# Designing a nanobody against ribosomal protein uL29

The surface this nanobody comes to cover is almost entirely helical, with many charged and polar side chains and a few leucines. It belongs to uL29, a protein of the large ribosomal subunit, here from an unclassified Chloroflexota bacterium.

Target sequence: MARKSKQRVDELRGLSDQDLAKELEETYRQIFTARLQLSTRQLANTSLARQTRRQLARIKTIQRERELAALHQAAAGDES

Starting nanobody: QVQLVESGGGLAQAGGSLRLSCAASGRTDSIYTMAWFRQPPGKEREFVAAGRRDGGKTYYADSVKGRFTISRDNAKNTVYLQMNSLKPEDTAVYYCAATRFLTLTQRELYLYWGQGTQVTVSS

Predicted complex (target, then binder):
């Protein structure tokens, strides 16, 4: 349970910024597709929909961490 | 909108080899990652190996590293699993899977699945 969630986060942390952005785009696309399928009563896989939303949260957290780290480095470099 | 068809399963002796094939058809231009999963008797489906469309990156479960090799023919939208040094614990239904995601081991993010092919390894 917790171990599997950490593994999923660690897998994402291994992606470059470019690959993480591609994964984010695909995650948004899948969320949109799932909403369309629900509204047309074509929902086939609620587990995929749920896991896609969880994946979005993980990606956003990692991107925010990287953004904050980059701002911190930029601020430290400016003071030097 | 993508169909996956596995072939190559069967019976092997311990120490032997088998080669699995999985052909994708349909809207295959959106597939980025193809993988093999397996379901041993009485167990959950588990990750075996995956390859991305960009070439060079392949990933293996620890239990199969050095024995199994995944390869991919992008022109044919086909993925292969060469299984060497087979052990009885490799006995399982092997499933081909495909996804648009870059993720490799998260079973729940694989969008398309084949019907499976039985691999049985006797001692």
């Amino acid at each position: 349970m917790a171990r599997k969630s950490k593994q999923r986060v660690d897998e994402l942390r291994g992606l470059s910024d470019q690959d993480l952005a591609k994964e984010l785009e695909e995650t948004y696309r899948q969320i949109f597709t799932a909403r369309l399928q629900l509204s047309t009563r074509q929902l086939a896989n609620t587990s995929l929909a749920r896991q896609t939303r969880r994946q979005l949260a993980r990606i956003k957290t990692i991107q925010r961490e990287r953004e904050l780290a980059a701002l911190h480095q930029a601020a430290a470099g400016d003071e030097s | 909108q993508v169909q996956l068809v596995e072939s190559g399963g069967g019976l092997a002796q311990a120490g032997g080899s088998l080669r699995l094939s999985c052909a994708a058809s349909g809207r295959t231009d959106s597939i980025y990652t193809m993988a093999w999963f397996r379901q041993p008797p009485g167990k959950e489906r588990e990750f075996v190996a995956a390859g991305r469309r960009d070439g060079g990156k392949t990933y293996y479960a620890d239990s199969v590293k050095g024995r199994f090799t995944i390869s991919r023919d992008n022109a044919k939208n086909t993925v292969y699993l060469q299984m060497n040094s087979l052990k009885p614990e490799d006995t399982a239904v092997y499933y081909c899977a495909a996804t648009r995601f870059l993720t490799l081991t998260q079973r729940e993010l694989y969008l398309y699945w084949g019907q499976g092919t039985q691999v049985t390894v006797s001692s």

Residues are numbered sequentially along each chain, without an antibody numbering scheme. Every structure and every effect on binding here is computed, and none is measured.

Each trial mutates the running best, beginning with the starting nanobody, which the prediction cannot place on the target with confidence.

## Trial 1: L104D

The binder's L104, in CDR3, becomes aspartate. Without a reliable pose, the leucine has no assignable partners.

Is the L104D variant predicted to bind less well than the running best? Yes, less well.

Its placement is also uncertain, so contacts cannot explain the decline. The starting design stays.

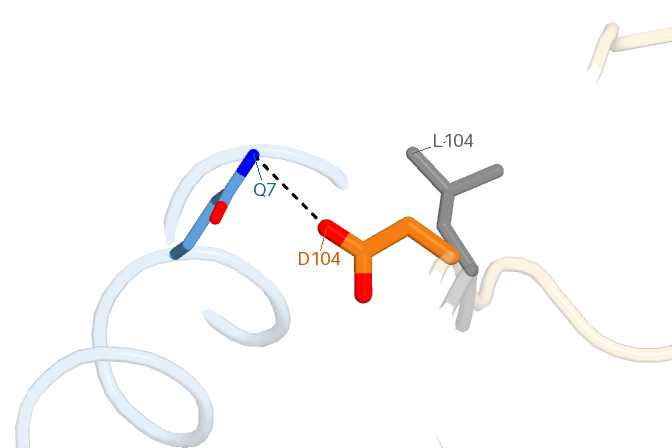
L104D near target Q7, with the old binder laid onto the new pose, the old side chain gray, the new one orange and target residues blue. Dashes in these pictures mark polar contacts in a single prediction; some don't hold up in repeat predictions, and the text doesn't count them.

## Trial 2: Y32R

In CDR1, the binder's Y32, whose partners are likewise unknown, becomes arginine.

Can you tell whether predicted binding gets worse or better with Y32R? Better, most likely.

A pose emerges in which R32 grazes the target's K22 and E26. A positive charge may suit the acidic E26, though the contact is faint. Y32R is carried forward.

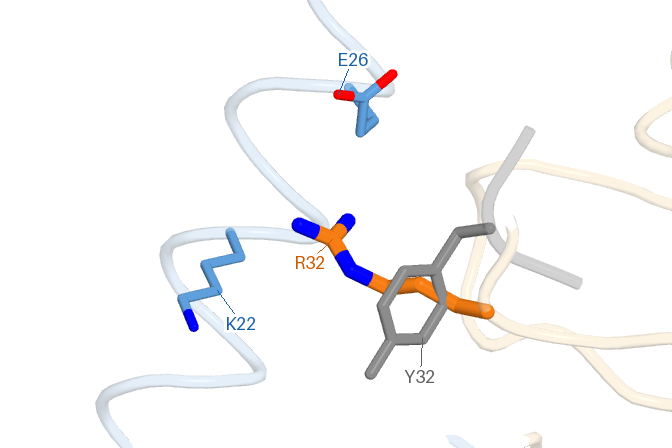
Y32R beside target K22 and E26.

## Trial 3: R52I and L111A

R52 in CDR2, which brushes the target's L15, becomes isoleucine. L111 in CDR3, lightly touching the target's Q30, becomes alanine.

Is this variant predicted to be worse at binding than the running best? Yes, it is worse.

The pose becomes unreliable. Losing a charge or trimming a hydrophobic side chain could be responsible, but the two cannot be separated. Neither is kept.

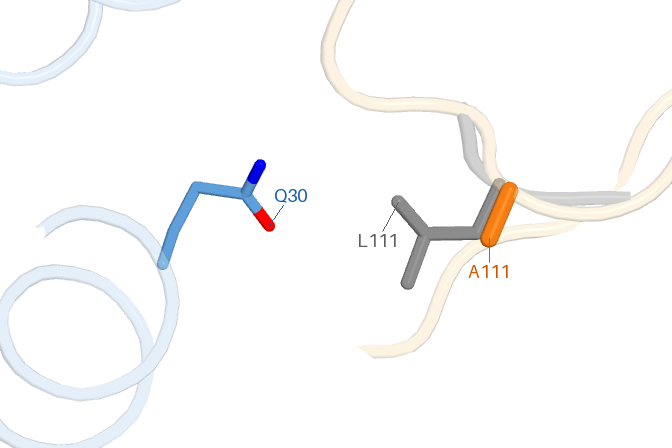
L111A near target Q30, with the variant laid onto the earlier design's pose.

## Trial 4: K57R

K57 in CDR2 has no lasting contact with the target and becomes arginine, keeping its charge.

Is the K57R variant expected to bind less well than the running best? No, it is expected to bind better.

R57 makes no consistent contact either, so the interface leaves the gain unexplained. K57R joins the running best.

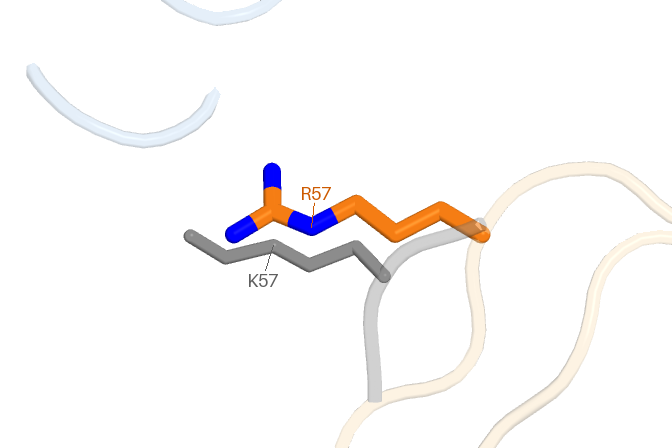
K57R, with no target residue close enough to draw.

## Trial 5: Q106N

Q106 in CDR3 rests against the target's R8 and hydrogen-bonds to its Q55. Asparagine shortens it by one carbon.

Does modelled binding get worse or better with Q106N? Most likely neither.

N106 still lies against R8 and now hydrogen-bonds to it instead of Q55. One polar link seems to replace another, and the running best stands.

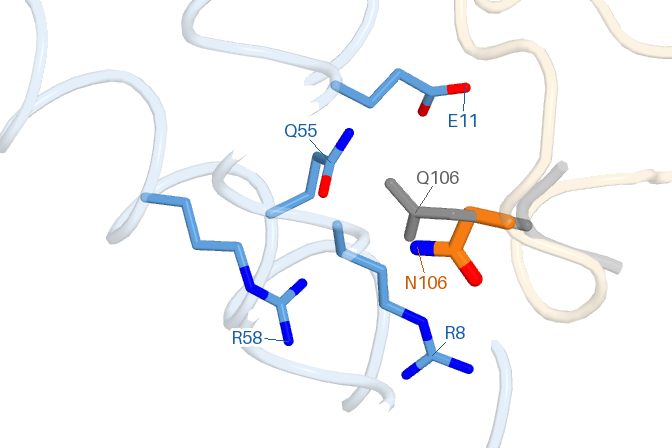
Q106N among target R8, E11, Q55 and R58.

## Trial 6: L109P

L109 in CDR3, which lies against the target's Q51 and Q55, becomes proline.

Is the L109P variant worse at binding in the prediction? Yes, it is far worse.

No dependable pose remains. Proline lacks leucine's reach and restricts the backbone, and either could disrupt the fit against this helix. L109 stays.

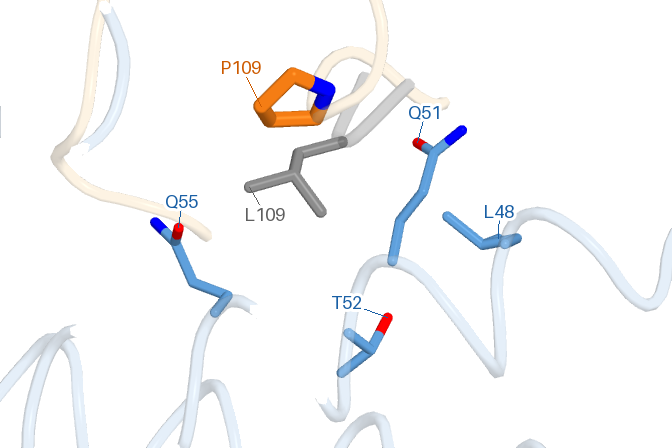
L109P near target L48, Q51, T52 and Q55.

## Trial 7: L102F

L102 in CDR3 sits against the target's D19 and E23, with a backbone hydrogen bond to E23. It becomes phenylalanine.

Is the L102F variant predicted to bind less well than the running best? No, better.

F102 keeps those contacts and also reaches the target's L15 and K22, suggesting that the broad ring covers this patch more fully. The binder's R32 settles against K22 and its Y59 against Q7, while its R52 trades a salt bridge with D19 for a hydrogen bond to the E11 backbone. L102F is carried forward.

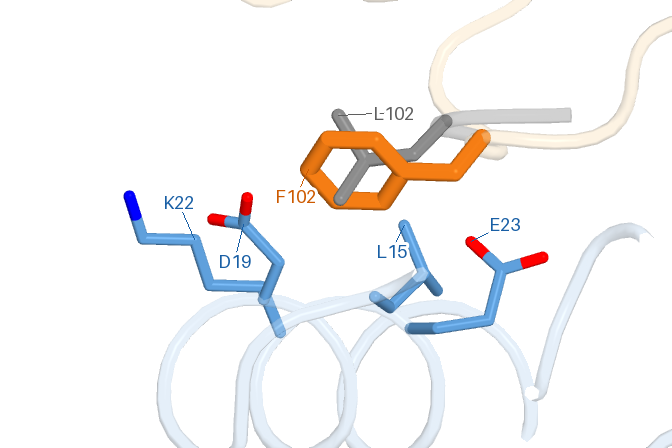
L102F with target L15, D19, K22 and E23.

## Trial 8: D29F and R100T

D29 in CDR1, with no regular target partner, becomes phenylalanine. R100 in CDR3 becomes threonine; the arginine lies against the target's E26 and forms a salt bridge with it, but is also near the target's positive R29.

Can you tell whether predicted binding gets worse or better with this pair? Most likely neither.

F29 finds no partner, while T100 touches and hydrogen-bonds to E26. Relief from repulsion may offset the lost salt bridge, though the pair could mask individual effects. Neither is kept.

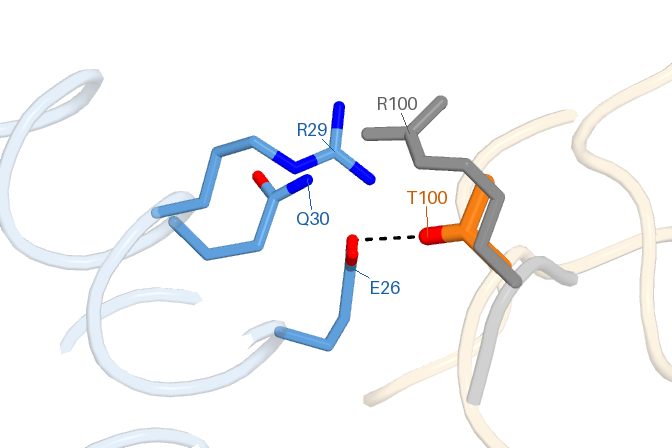
R100T near target E26, R29 and Q30.

## Trial 9: Q106N and E108D

Two CDR3 side chains are shortened. Q106, touching the target's R8 and hydrogen-bonded to Q55, becomes asparagine. E108, against the target's Q51, becomes aspartate.

Is this variant computed to be worse at binding than the running best? No, it is better.

N106 contacts R8 and Q51 and hydrogen-bonds to Q51, while D108 touches both S47 and Q51. Shorter side chains may let the loop sit closer. Q106N alone was neutral in an earlier design and E108D is untested alone, so the pair shares the credit. Both are kept.

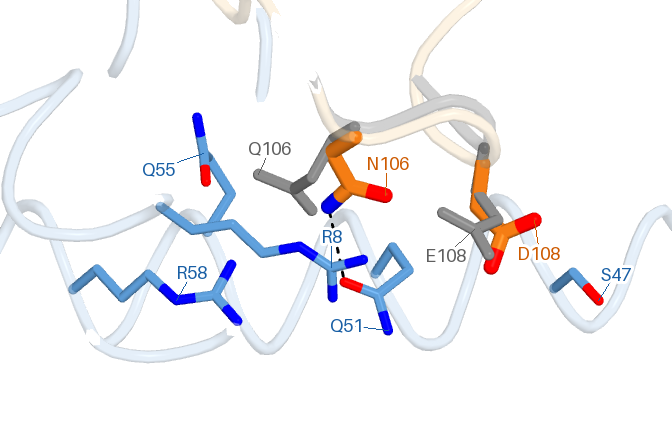
Q106N and E108D with target R8, S47, Q51, Q55 and R58.

## Trial 10: R100T

The binder's R100 now lies against the target's E26 and like-charged R29, with a salt bridge to E26. It alone becomes threonine.

Is the R100T variant expected to bind less well than the running best? No, just as well.

T100 again touches and hydrogen-bonds to E26, and the binder's R52 switches from the E11 backbone to a salt bridge with D19. A small polar residue apparently suffices between these opposite charges. The running best keeps R100.

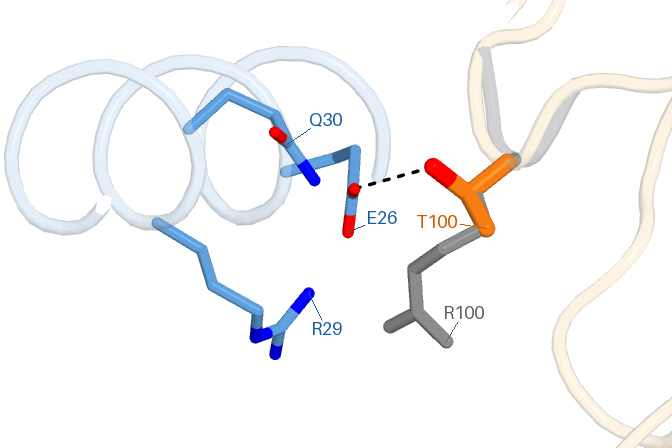
R100T beside target E26, R29 and Q30.

## Trial 11: F102L and L111Q

The binder's F102, spanning the target's L15, D19, K22 and E23, returns to leucine. Its L111, now against the target's L48, becomes glutamine.

Does modelled binding get worse or better with these mutations? Worse, most likely.

L102 loses K22, and Q111 leaves L48 to hydrogen-bond with the target's E26 and Q30. The binder's R52 also releases the E11 backbone. Reduced hydrophobic contact at either site could be the cause, and both mutations are dropped.

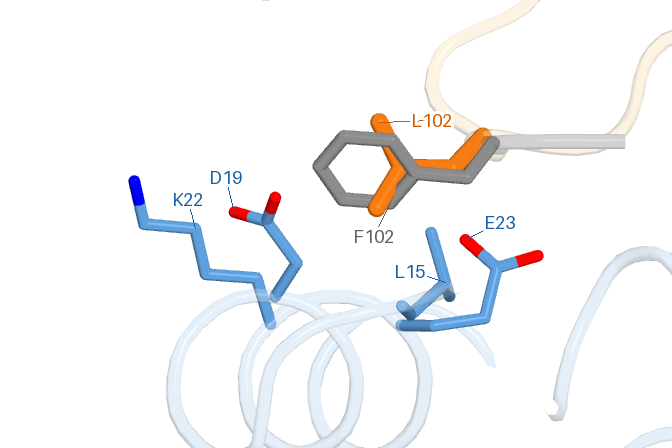
F102L with target L15, D19, K22 and E23.

## Trial 12: F102L

The binder's F102, covering the same target patch of L15, D19, K22 and E23, becomes leucine on its own.

Is the F102L variant predicted to be worse at binding than the running best? Yes, it is worse.

L102 keeps only its contact with D19 and its backbone bond to E23. The binder's R52 and Y59 lose their hydrogen bonds to E11 and Q7, although others form elsewhere. The ring probably helps seat the wider interface, and F102 stays.

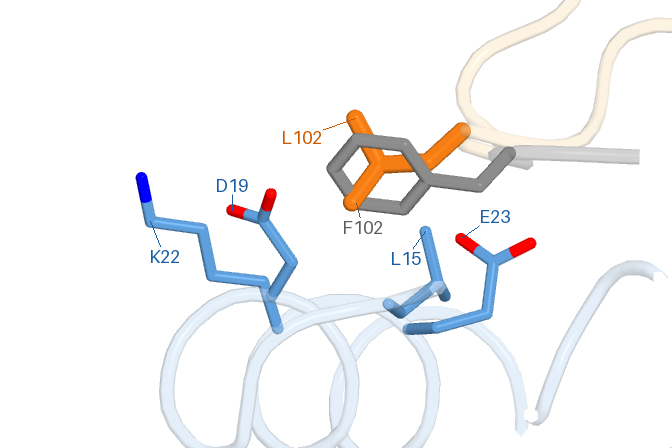
F102L alone, near target L15, D19, K22 and E23.

## Trial 13: T105I

T105 in CDR3 presses against the target's E11 and hydrogen-bonds to it through both backbone and side chain. It becomes isoleucine.

Is the T105I variant computed to bind less well than the running best? Yes, far less well.

The prediction no longer settles on a pose. Isoleucine retains threonine's branching but replaces the hydroxyl with hydrocarbon, which likely crowds the glutamate and deprives it of a donor. T105 stays.

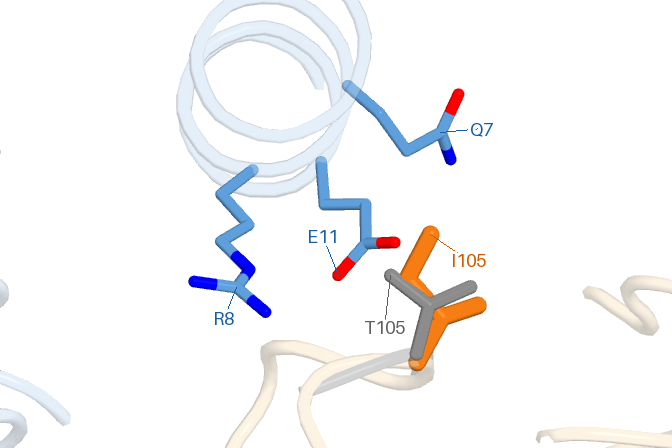
T105I near target Q7, R8 and E11, with the variant laid onto the earlier design's pose.

## Trial 14: F101Q

F101 in CDR3 lies across the target's E23, E26, T27 and Q30. It becomes glutamine.

Can you tell whether predicted binding gets worse or better with F101Q? Much worse, most likely.

Q101 hydrogen-bonds to E23 and T27, but rests only against E23 and E26. Even polar helices expose carbon atoms, and covering them with a ring appears to be worth more than the new bonds. F101 stays.

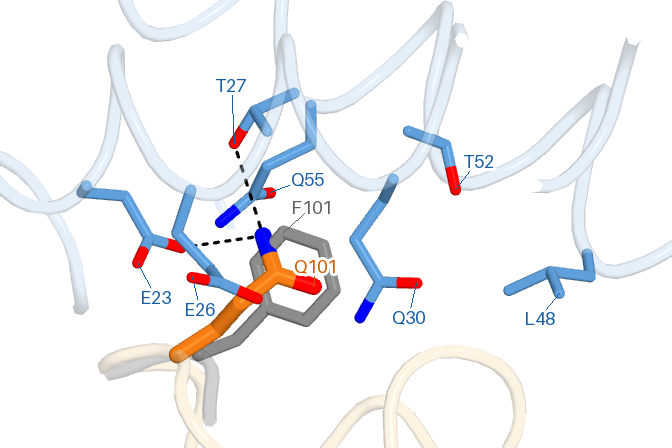
F101Q among target E23, E26, T27, Q30, L48, T52 and Q55.

## Trial 15: F101P and L104I

The binder's F101, spanning the target's E23, E26, T27 and Q30, becomes proline. Its L104, which touches the target's E11 and bonds to it through the backbone, becomes isoleucine.

Is this variant expected to be worse at binding than the running best? Yes, it is far worse.

I104 preserves the E11 contacts, but P101 reaches only Q30. The pose shifts, and the binder's Y59 leaves Q7. Losing the ring is a plausible cause, given trial 14, though L104I may contribute. Neither is kept.

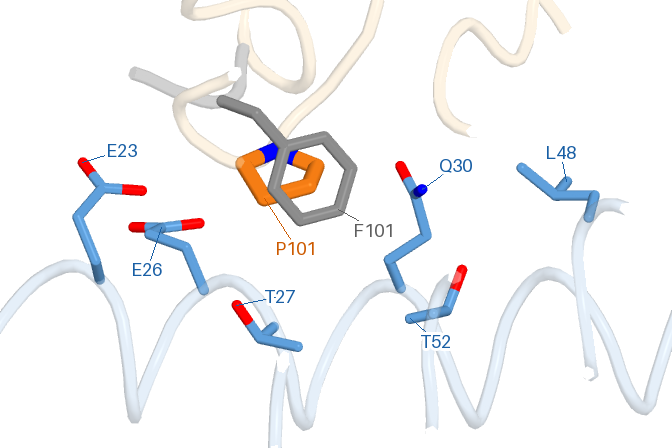
F101P near target E23, E26, T27, Q30, L48 and T52.

## Trial 16: T105I and R107E

In CDR3, T105, hydrogen-bonded to the target's E11, becomes isoleucine. R107, which has no stable target contact, becomes glutamate.

Is this variant predicted to bind less well than the running best? Yes, far less well.

Again there is no trustworthy pose. T105I does this alone, so all we learn about R107E is that it provides no rescue. Both are discarded.

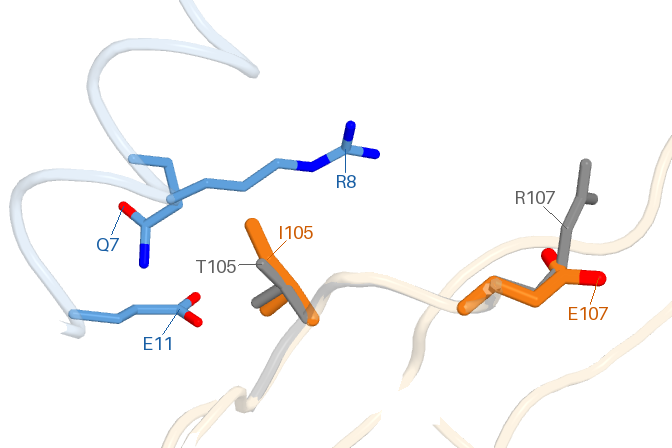
T105I and R107E near target Q7, R8 and E11, with the variant laid onto the earlier design's pose.

## Trial 17: L111Q

The binder's L111, resting on the target's L48, becomes glutamine on its own.

Does modelled binding get worse or better with L111Q? Most likely neither.

Q111 exchanges L48 for hydrogen bonds to the target's E26 and Q30, apparently an even trade. Together with trial 12, this points to F102L as the liability in trial 11. The running best retains L111.

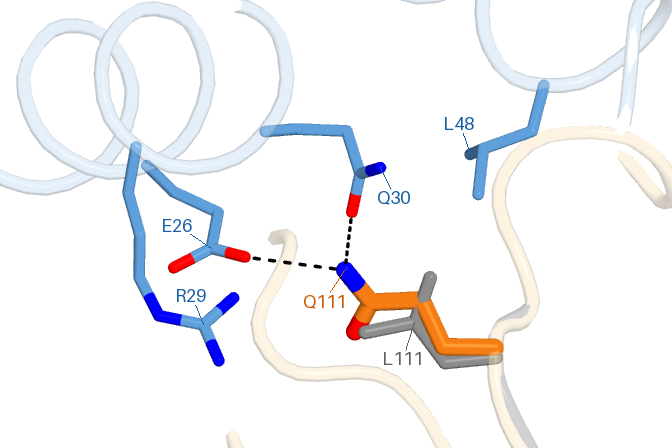
L111Q with target E26, R29, Q30 and L48.

## Trial 18: L109H

The binder's L109, set against the target's Q51 and Q55, becomes histidine.

Is the L109H variant computed to be worse at binding than the running best? Yes, it is far worse.

H109 only skims the target's E23, Q30 and Q55, and the binder's R52 and Y59 lose their hydrogen bonds to E11 and Q7. Like proline, this polar ring seems unable to reproduce leucine's fit. L109 stays.

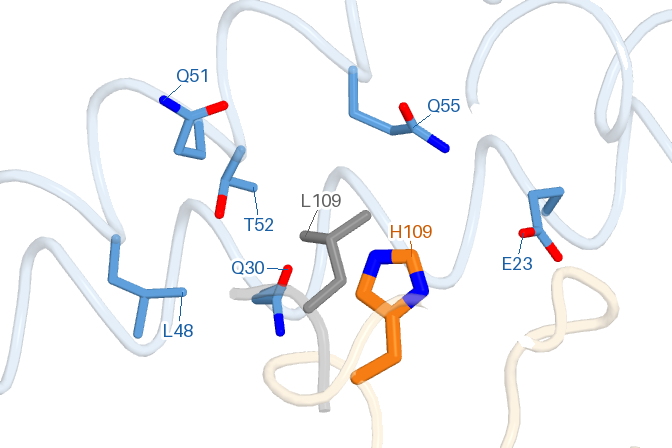
L109H among target E23, Q30, L48, Q51, T52 and Q55.

## The overall best design

The design from trial 9 is the best overall, carrying Y32R, K57R, L102F, Q106N and E108D. It has a confident modelled interface and is predicted to bind far better than the start.

Final nanobody: QVQLVESGGGLAQAGGSLRLSCAASGRTDSIRTMAWFRQPPGKEREFVAAGRRDGGRTYYADSVKGRFTISRDNAKNTVYLQMNSLKPEDTAVYYCAATRFFTLTNRDLYLYWGQGTQVTVSS

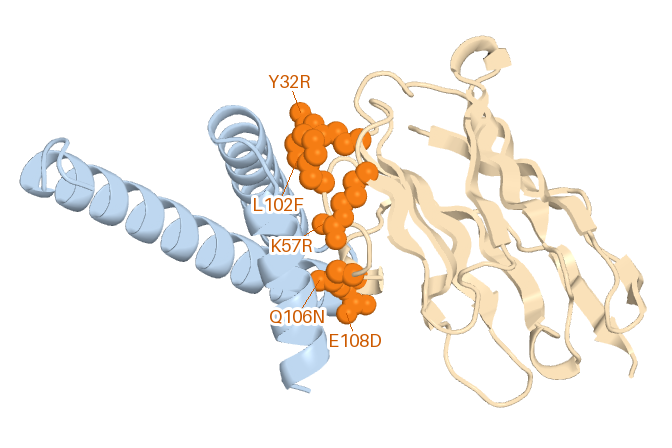
The final complex, with the target pale blue, the binder pale orange and side chains that differ from the start as orange spheres.

## What this target wants from a binder

The predictions favor an interface carried by CDR3. Phenylalanine at binder position 101 covers the target's E23, E26, T27 and Q30, another at 102 covers L15, D19, K22 and E23, and leucine at 109 fits against Q51 and Q55. The target's E11 is a polar anchor, held by the hydroxyl of binder T105 with support from T103, the L104 backbone and R52.

Around this core, the predictions favor the short polar pair N106 and D108 near the target's Q51, and arginine at binder positions 32 and 57, the latter for unclear reasons. Position 100 accepts arginine or threonine, and 111 accepts leucine or glutamine.

They argue against giving up either phenylalanine, replacing the hydroxyl at 105 with hydrocarbon, or putting proline or histidine at 109. Aspartate at 104 and the R52I and L111A pair also look unfavorable, on less informative poses.